# Reshaping a minibinder against an archaeal DUF5615 domain-containing protein

Target sequence: MKFIADENVPLKAIEKLREDMDIKSVIEIKKGMRDLEIVKISSEEKAVIITFDKDFGRLATVSKVKPFGVILLRIQPKSIEYIYKYIKWLIKMNINFNGKLIIARENNIREIKIK

Starting binder: DDDDDEDFLFFDGDDNEDEREFGPDLSKKQLKKLFKDFLEFMEKDGGDEEGRELVVIFYNILKSFFKYYVRRHGPDEDVEKLMDEVMKKFEKLQ

Predicted structure:
């Protein structure tokens, strides 16, 4: 499973996550990448998007090109270690991300089909 | 256009009488593995400050997954026993 993290996910957390998963930050590809470009990469490479940006959830539902999947982090970004451990555990849950917007909170996880 | 941090777009209710399965649909095998992995997590990481915070977070998430599972598939003795073990261990850490 491939993952692509938006620039609002700390690069240092992404670097730690690479031990456990196939993940890249958009910063490593192109600085200042537009959200629609990220959606196109997600669709073409079958990569699940990870982002803190709530507007990305809206874009995922209204975009002509649909992302492969989206994880919207609705947690407090307390530290690099906190974000790293949360994402690591989230991935271990082995949720089916394909075609879904996953809303990941500190007290629940919800899913919405993108279609 | 009302999806700027509004719960309306991503959420059609968190506290409702018409509760549907809004959580992920996990198999018995997946849920049992999560409970076992969490028991191990509590033993290793539940003692440090950041680990304790994550223990509370994932405990609440796993409780919600248990509720979704039972609603979809009915009660299951193996799943219930593991959830009870998780609850007991969580309470000891508090």

All structures and effects described here are computed predictions, and none has been confirmed by experiment.

## The binder's helices and the long loop before them

Against the starting design, a mutant with glutamate in place of the binder's Phe58 likely ties on predicted binding. In helix 2, the phenylalanine lies against the target's Tyr86, Trp89 and Met93. Glutamate keeps only Trp89, but adds a hydrogen bond to it, which may offset the lost packing. The starting design remains the best design so far.

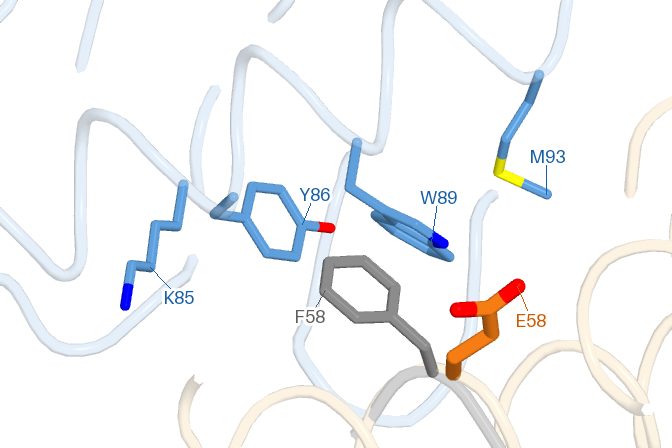
Glutamate in place of the binder's Phe58, near the target's Tyr86, Trp89 and Met93, with the old side chain gray, the new one orange and target residues blue. In every panel, a dashed line is a polar contact in that particular model; the text goes by what most predictions agree on, which may be fewer bonds.

Should the binder carry methionine in place of Leu34, its predicted affinity holds steady. Both side chains reach from helix 1 to the target's Met93, and being nonpolar and similar in size, they seem interchangeable here. The swap is not kept.

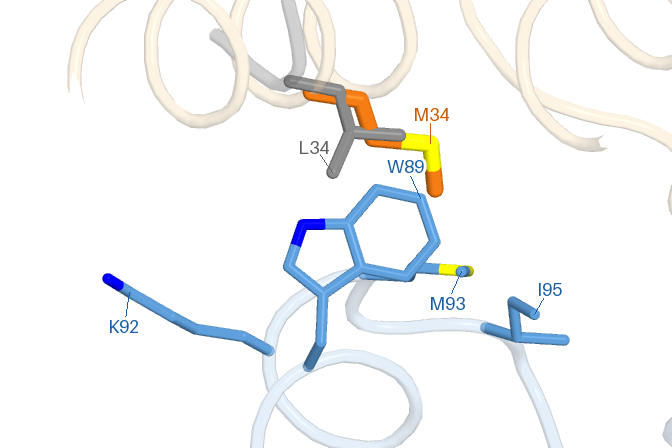
Methionine in place of the binder's Leu34, near the target's Trp89, Met93 and Ile95.

Asparagine in place of the binder's Phe22: no predicted change in binding. This loop position loses its packing against the target's Arg110 but keeps its backbone-to-backbone hydrogen bond with Glu111. That bond needs no particular side chain, which may be why the ring is dispensable. Phe22 stays for now.

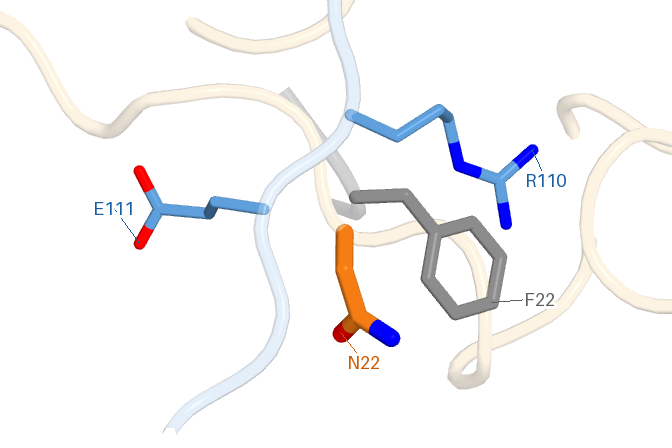
Asparagine in place of the binder's Phe22, beside the target's Arg110 and Glu111.

Against the best design so far, tryptophan in place of Ile57 is predicted to lose on binding. The isoleucine, in helix 2, sits against the target's Tyr82, Tyr86 and Glu106. Tryptophan gives up Tyr82 and hydrogen-bonds to the backbone of the target's Arg105 and Glu106. The pose shifts, and the binder's Pro24 and Gln30 lose contacts with the target's Ile109 and Asn94, respectively. The large ring probably does not fit without displacing the binder.

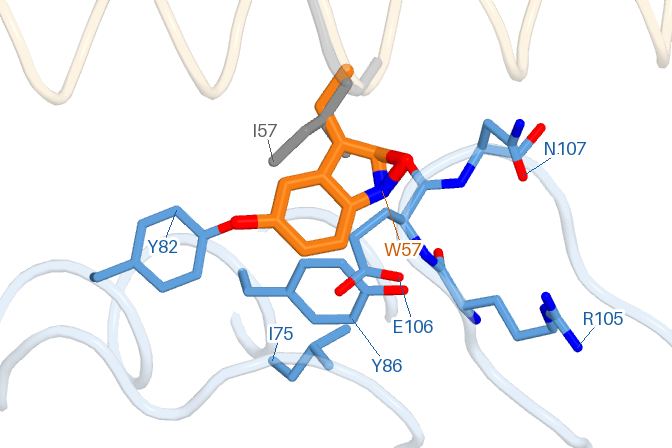
Tryptophan in place of the binder's Ile57, among the target's Tyr82, Tyr86, Arg105 and Glu106.

With glutamate in place of Asp1 and alanine in place of Leu54, the binder's expected affinity falls. The mutant has no reliable placement on the target. Asp1 has no lasting contact to lose, whereas Leu54, in helix 2, rests on the target's Tyr82 and Lys85. Trimming the leucine to a methyl group is the likelier cause, though the swaps are not tested apart.

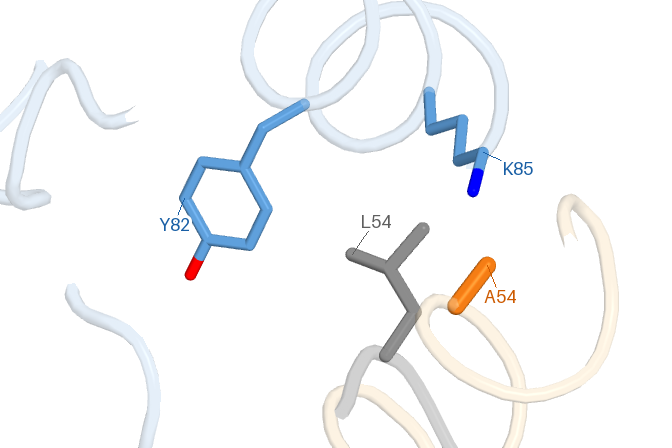
Alanine in place of the binder's Leu54, with the target's Tyr82 and Lys85.

Phenylalanine in place of Asp5, with leucine in place of Phe65: about the same modelled binding. In helix 2, Phe65 covers the target's Met93 and Ile109, while leucine only grazes Met93. The pose shifts, the new Phe5 meets the target's Arg58, and the binder's Leu9 and Ile61 pick up the target's Ile112 and Tyr86, respectively. Gains and losses may cancel, and neither swap is kept.

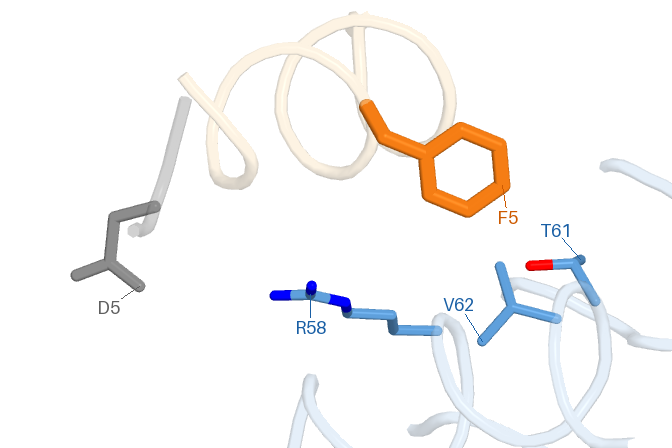
Phenylalanine in place of the binder's Asp5, near the target's Arg58, Thr61 and Val62, with the old binder laid onto the new pose.

A mutant with lysine in place of the binder's Asp37 is predicted to bind less well than the best design so far. The aspartate, in helix 1, lies against the target's Trp89, and lysine trades this for a hydrogen bond to the backbone of the target's Lys92. The binder's Gln30 and Glu50 also lose their hydrogen bonds to the target's Asn94 and Ser79. Placing a positive charge near Lys92 may add to the cost.

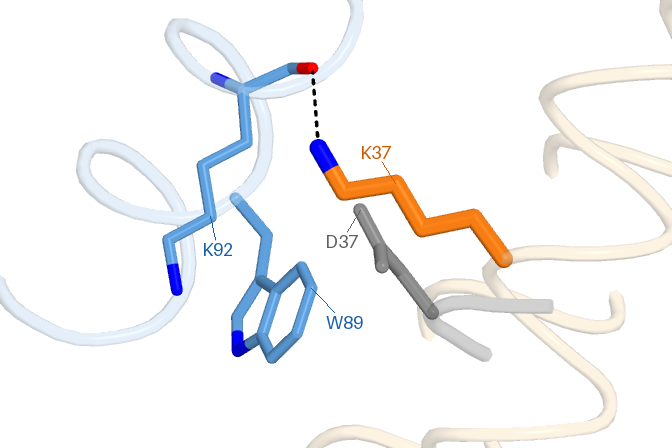
Lysine in place of the binder's Asp37, beside the target's Trp89 and Lys92.

Should the binder carry aspartate in place of Phe65, its predicted affinity falls sharply. No dependable pose emerges. A short, charged side chain is a poor partner for the target's nonpolar Met93 and Ile109, since it would shed water with nothing to pair with. Leucine was tolerated here alongside another swap, so nonpolar character may matter more than the ring itself.

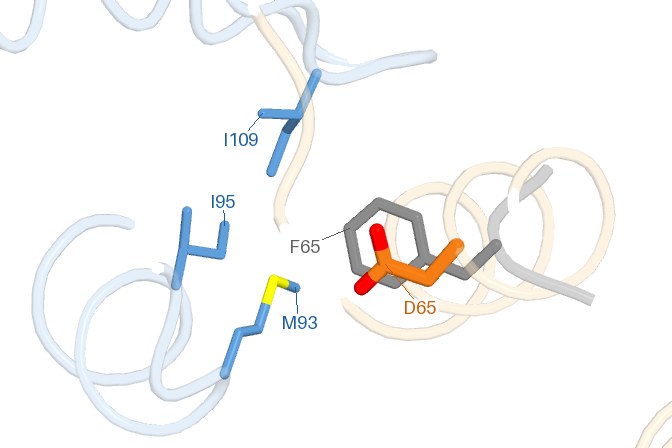
Aspartate in place of the binder's Phe65, near the target's Met93, Ile95 and Ile109, with the mutant laid onto the earlier design's pose.

Arginine in place of the binder's Asp7: no real change in computed binding. The aspartate, in the long loop, has no stable partner, and arginine merely brushes the target's Thr61. The binder's Asn16 gains a backbone hydrogen bond to the target's Arg110, without evident benefit. The starting design still stands.

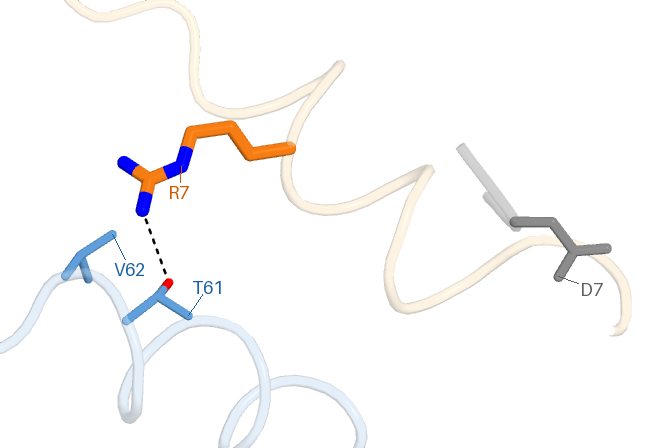
Arginine in place of the binder's Asp7, near the target's Thr61 and Val62, with the old binder laid onto the new pose.

## Facing the target's aromatic residues and its strand

Against the best design so far, tyrosine in place of Phe38 together with valine in place of Ile57 likely wins on predicted binding, by a wide margin. Tyrosine, in helix 1, packs against the target's Trp89 as phenylalanine did. Valine, one carbon smaller than isoleucine, keeps the target's Tyr86 and Glu106 but releases Tyr82. The binder's Phe58 and Ile61 also leave the target's Met93. These contacts do not explain the gain, and neither swap can claim it alone. Both are carried forward.

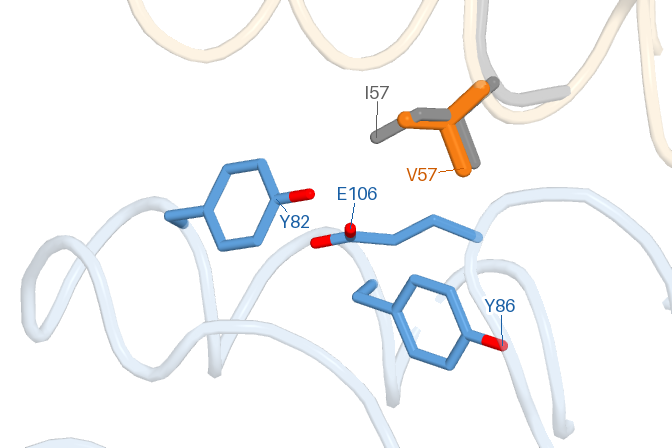
Valine in place of the binder's Ile57, with the target's Tyr82, Tyr86 and Glu106.

If the binder also carries lysine in place of Phe22, its predicted affinity rises. By now the phenylalanine offers only its backbone hydrogen bond to the target's Glu111. Lysine preserves that bond, and the binder's neighbouring Glu21 gains packing on the target's Ile112. Asparagine brought no gain in the starting design, so removing the ring may not be enough. A positive charge near Glu111 could help, although no salt bridge appears. This mutant becomes the best design so far.

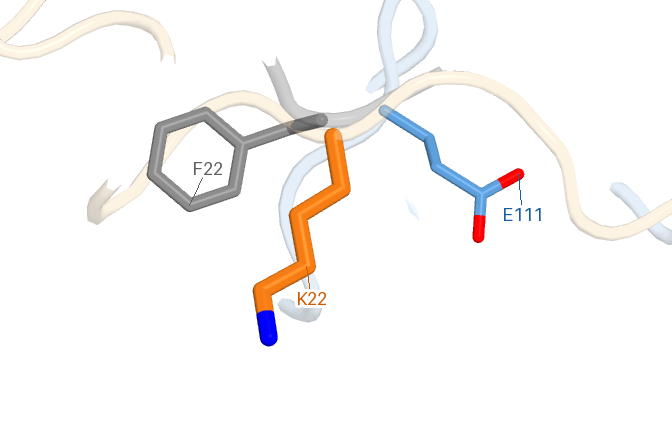
Lysine in place of the binder's Phe22, beside the target's Glu111.

Glutamate in place of Asp3, with arginine in place of Glu50: a much worse binder, by prediction. Position 3 makes no lasting contact either way. In helix 2, Glu50 hydrogen-bonds to the target's Ser79 and lies against Glu81 and Tyr82. Arginine exchanges all this for a salt bridge with Glu81, and the binder's Asp48 loses its own bridge to the target's Lys85. The charge reversal is the probable culprit, suggesting that a new ion pair need not repay the network it disturbs.

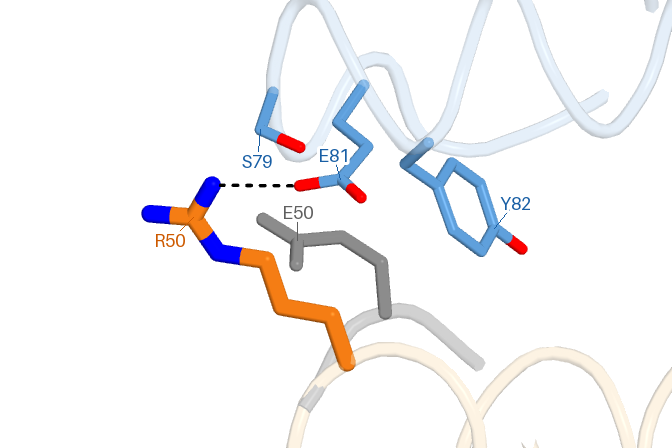
Arginine in place of the binder's Glu50, near the target's Ser79, Glu81 and Tyr82.

Against the best design so far, methionine in place of Glu21 plus tryptophan in place of Phe58 is expected to lose on binding. Methionine keeps the loop's packing on the target's Arg110 and Ile112 and adds Ile103, but cannot maintain the salt bridge with Arg105. Tryptophan holds the target's Trp89 and lets go of Tyr86. The hydrogen bonds from the binder's Gln30 and Glu50 to the target's Asn94 and Ser79 also disappear. The missing charge, the added bulk or both could be responsible.

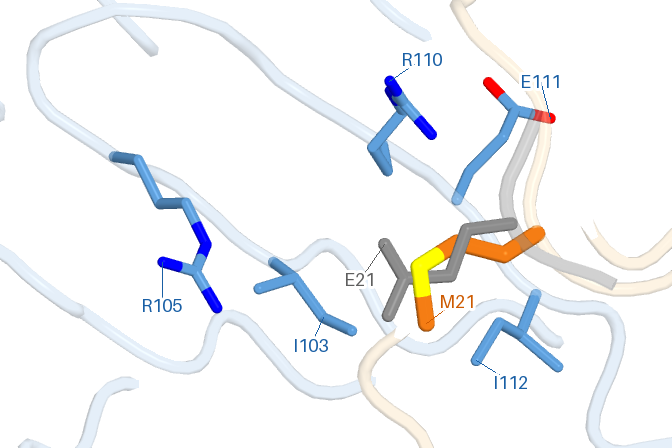
Methionine in place of the binder's Glu21, among the target's Ile103, Arg105, Arg110 and Ile112.

Should the binder carry methionine in place of Phe10 and isoleucine in place of Val57, its expected affinity drops steeply. The loop's Phe10 touches the target's Ile103, whereas methionine finds no steady partner. Isoleucine regains the target's Tyr82, and some other contacts form, but the binder's Ile61, Leu62 and Ser64 lose the target's Tyr86, Trp89 and Asn108, respectively. The extra carbon may alter how helix 2 sits, although this mutant cannot separate the swaps.

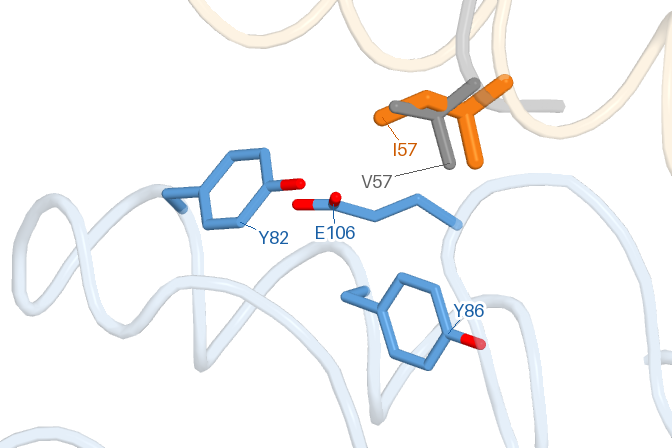
Isoleucine in place of the binder's Val57, with the target's Tyr82, Tyr86 and Glu106.

## Along the helices and back to the loop

Glutamate in place of the binder's Lys29: predicted binding is essentially unchanged. Neither side chain at this helix 1 position engages the target consistently, which probably explains why reversing the charge matters so little. The swap is set aside.

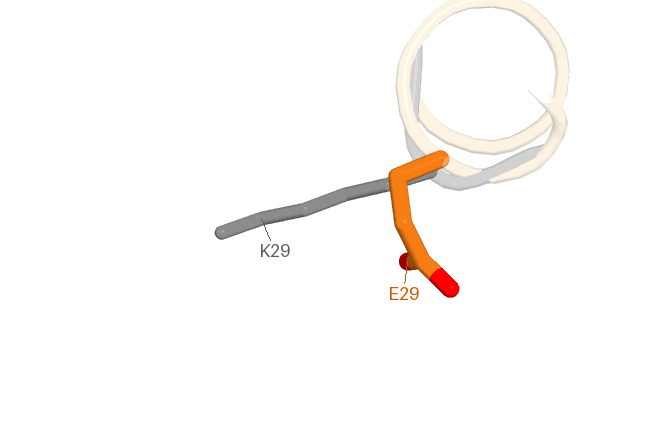
Glutamate in place of the binder's Lys29, with no target residue close enough to be drawn.

Tyrosine in place of Phe11, paired with glycine in place of Ile61, is predicted to lose heavily to the best design so far. Ile61, in helix 2, nestles among the target's Tyr86, Trp89, Asn107, Asn108 and Ile109, while glycine scarcely reaches Asn107. In the loop, position 11 leaves the target's Ile112, and the pose shifts. Glycine removes a central side chain and tends to destabilize helices, making it the stronger suspect, though the tyrosine may contribute.

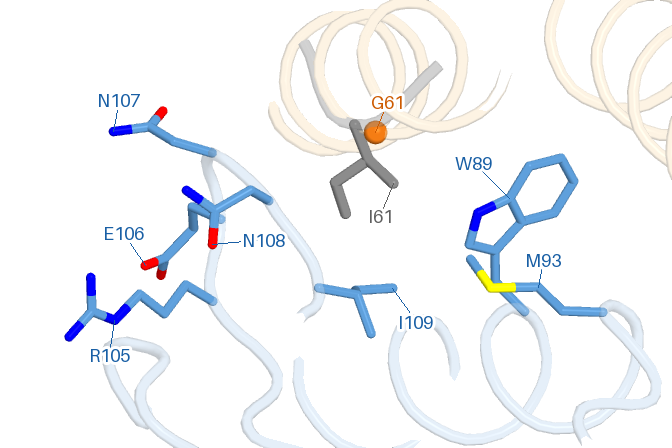
Glycine in place of the binder's Ile61, surrounded by the target's Trp89, Asn107, Asn108 and Ile109.

With leucine in place of Phe10, the binder's modelled affinity holds steady, and the swap is not kept. Like methionine earlier, leucine loses the contact with the target's Ile103. That contact therefore seems dispensable, which points to isoleucine at position 57 as the likelier cause of the earlier drop.

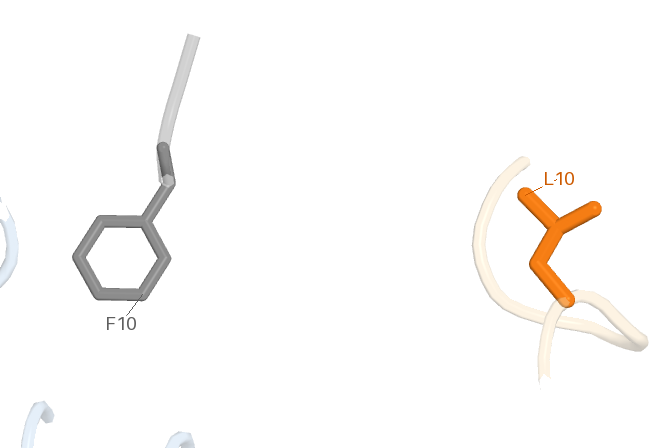
Leucine in place of the binder's Phe10, with the old binder laid onto the new pose and no target residue near enough to be drawn.

Valine in place of the binder's Pro24: a better binder, as computed. Proline lies against the target's Ile95 and Ile109, and valine keeps both while also reaching Arg110 and Glu111. The pose shifts, bringing the binder's Leu34 onto the target's Trp89 and its Ile61 onto Glu106. Valine favors an extended backbone and lacks proline's constraining ring, which may let the loop settle along the target's strand. The swap is kept.

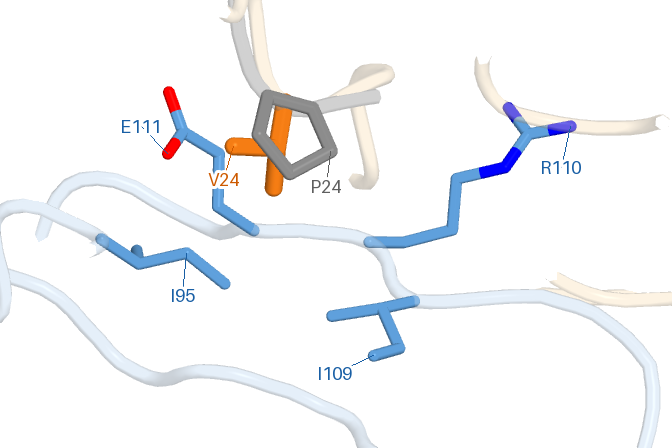
Valine in place of the binder's Pro24, against the target's Ile95, Ile109, Arg110 and Glu111.

## What this target wants from a binder

The best design overall carries Lys22, Val24, Tyr38 and Val57. It is predicted to bind far better than the starting design, with a confidently modelled interface.

Final binder: DDDDDEDFLFFDGDDNEDEREKGVDLSKKQLKKLFKDYLEFMEKDGGDEEGRELVVVFYNILKSFFKYYVRRHGPDEDVEKLMDEVMKKFEKLQ

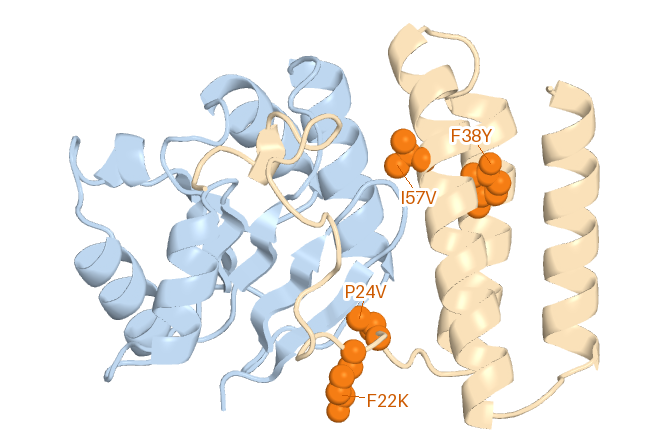
The whole final complex, with the target pale blue, the binder pale orange and the side chains that differ from the start as orange spheres.

The predictions favor a nonpolar face on the binder's helix 2, where Leu54, Val57, Phe58, Ile61, Leu62 and Phe65 together cover the target's Tyr82, Tyr86, Trp89, Met93 and Ile109. Leu34 joins them from helix 1. Position 57 appears to suit a small branched side chain, though valine's gain comes together with Tyr38. Positions 54 and 61 seem to need their bulk and position 65 its nonpolar character, while position 58 tolerates glutamate in the starting design.

Along the target's strand, the predictions favor lysine at binder position 22, bonded through its backbone to Glu111, and valine at position 24. They also support keeping the acidic residues around the interface, where the binder's Glu21, Asp48 and Glu53 pair with the target's Arg105, Lys85 and Lys78, respectively, and its Glu50 hydrogen-bonds to Ser79.

The swaps to avoid, on these predictions, are tryptophan at binder position 57, aspartate at 65 and lysine at 37. On the weaker evidence of paired swaps, they also include arginine at 50, very small residues at 54 or 61, and methionine at 21 combined with tryptophan at 58.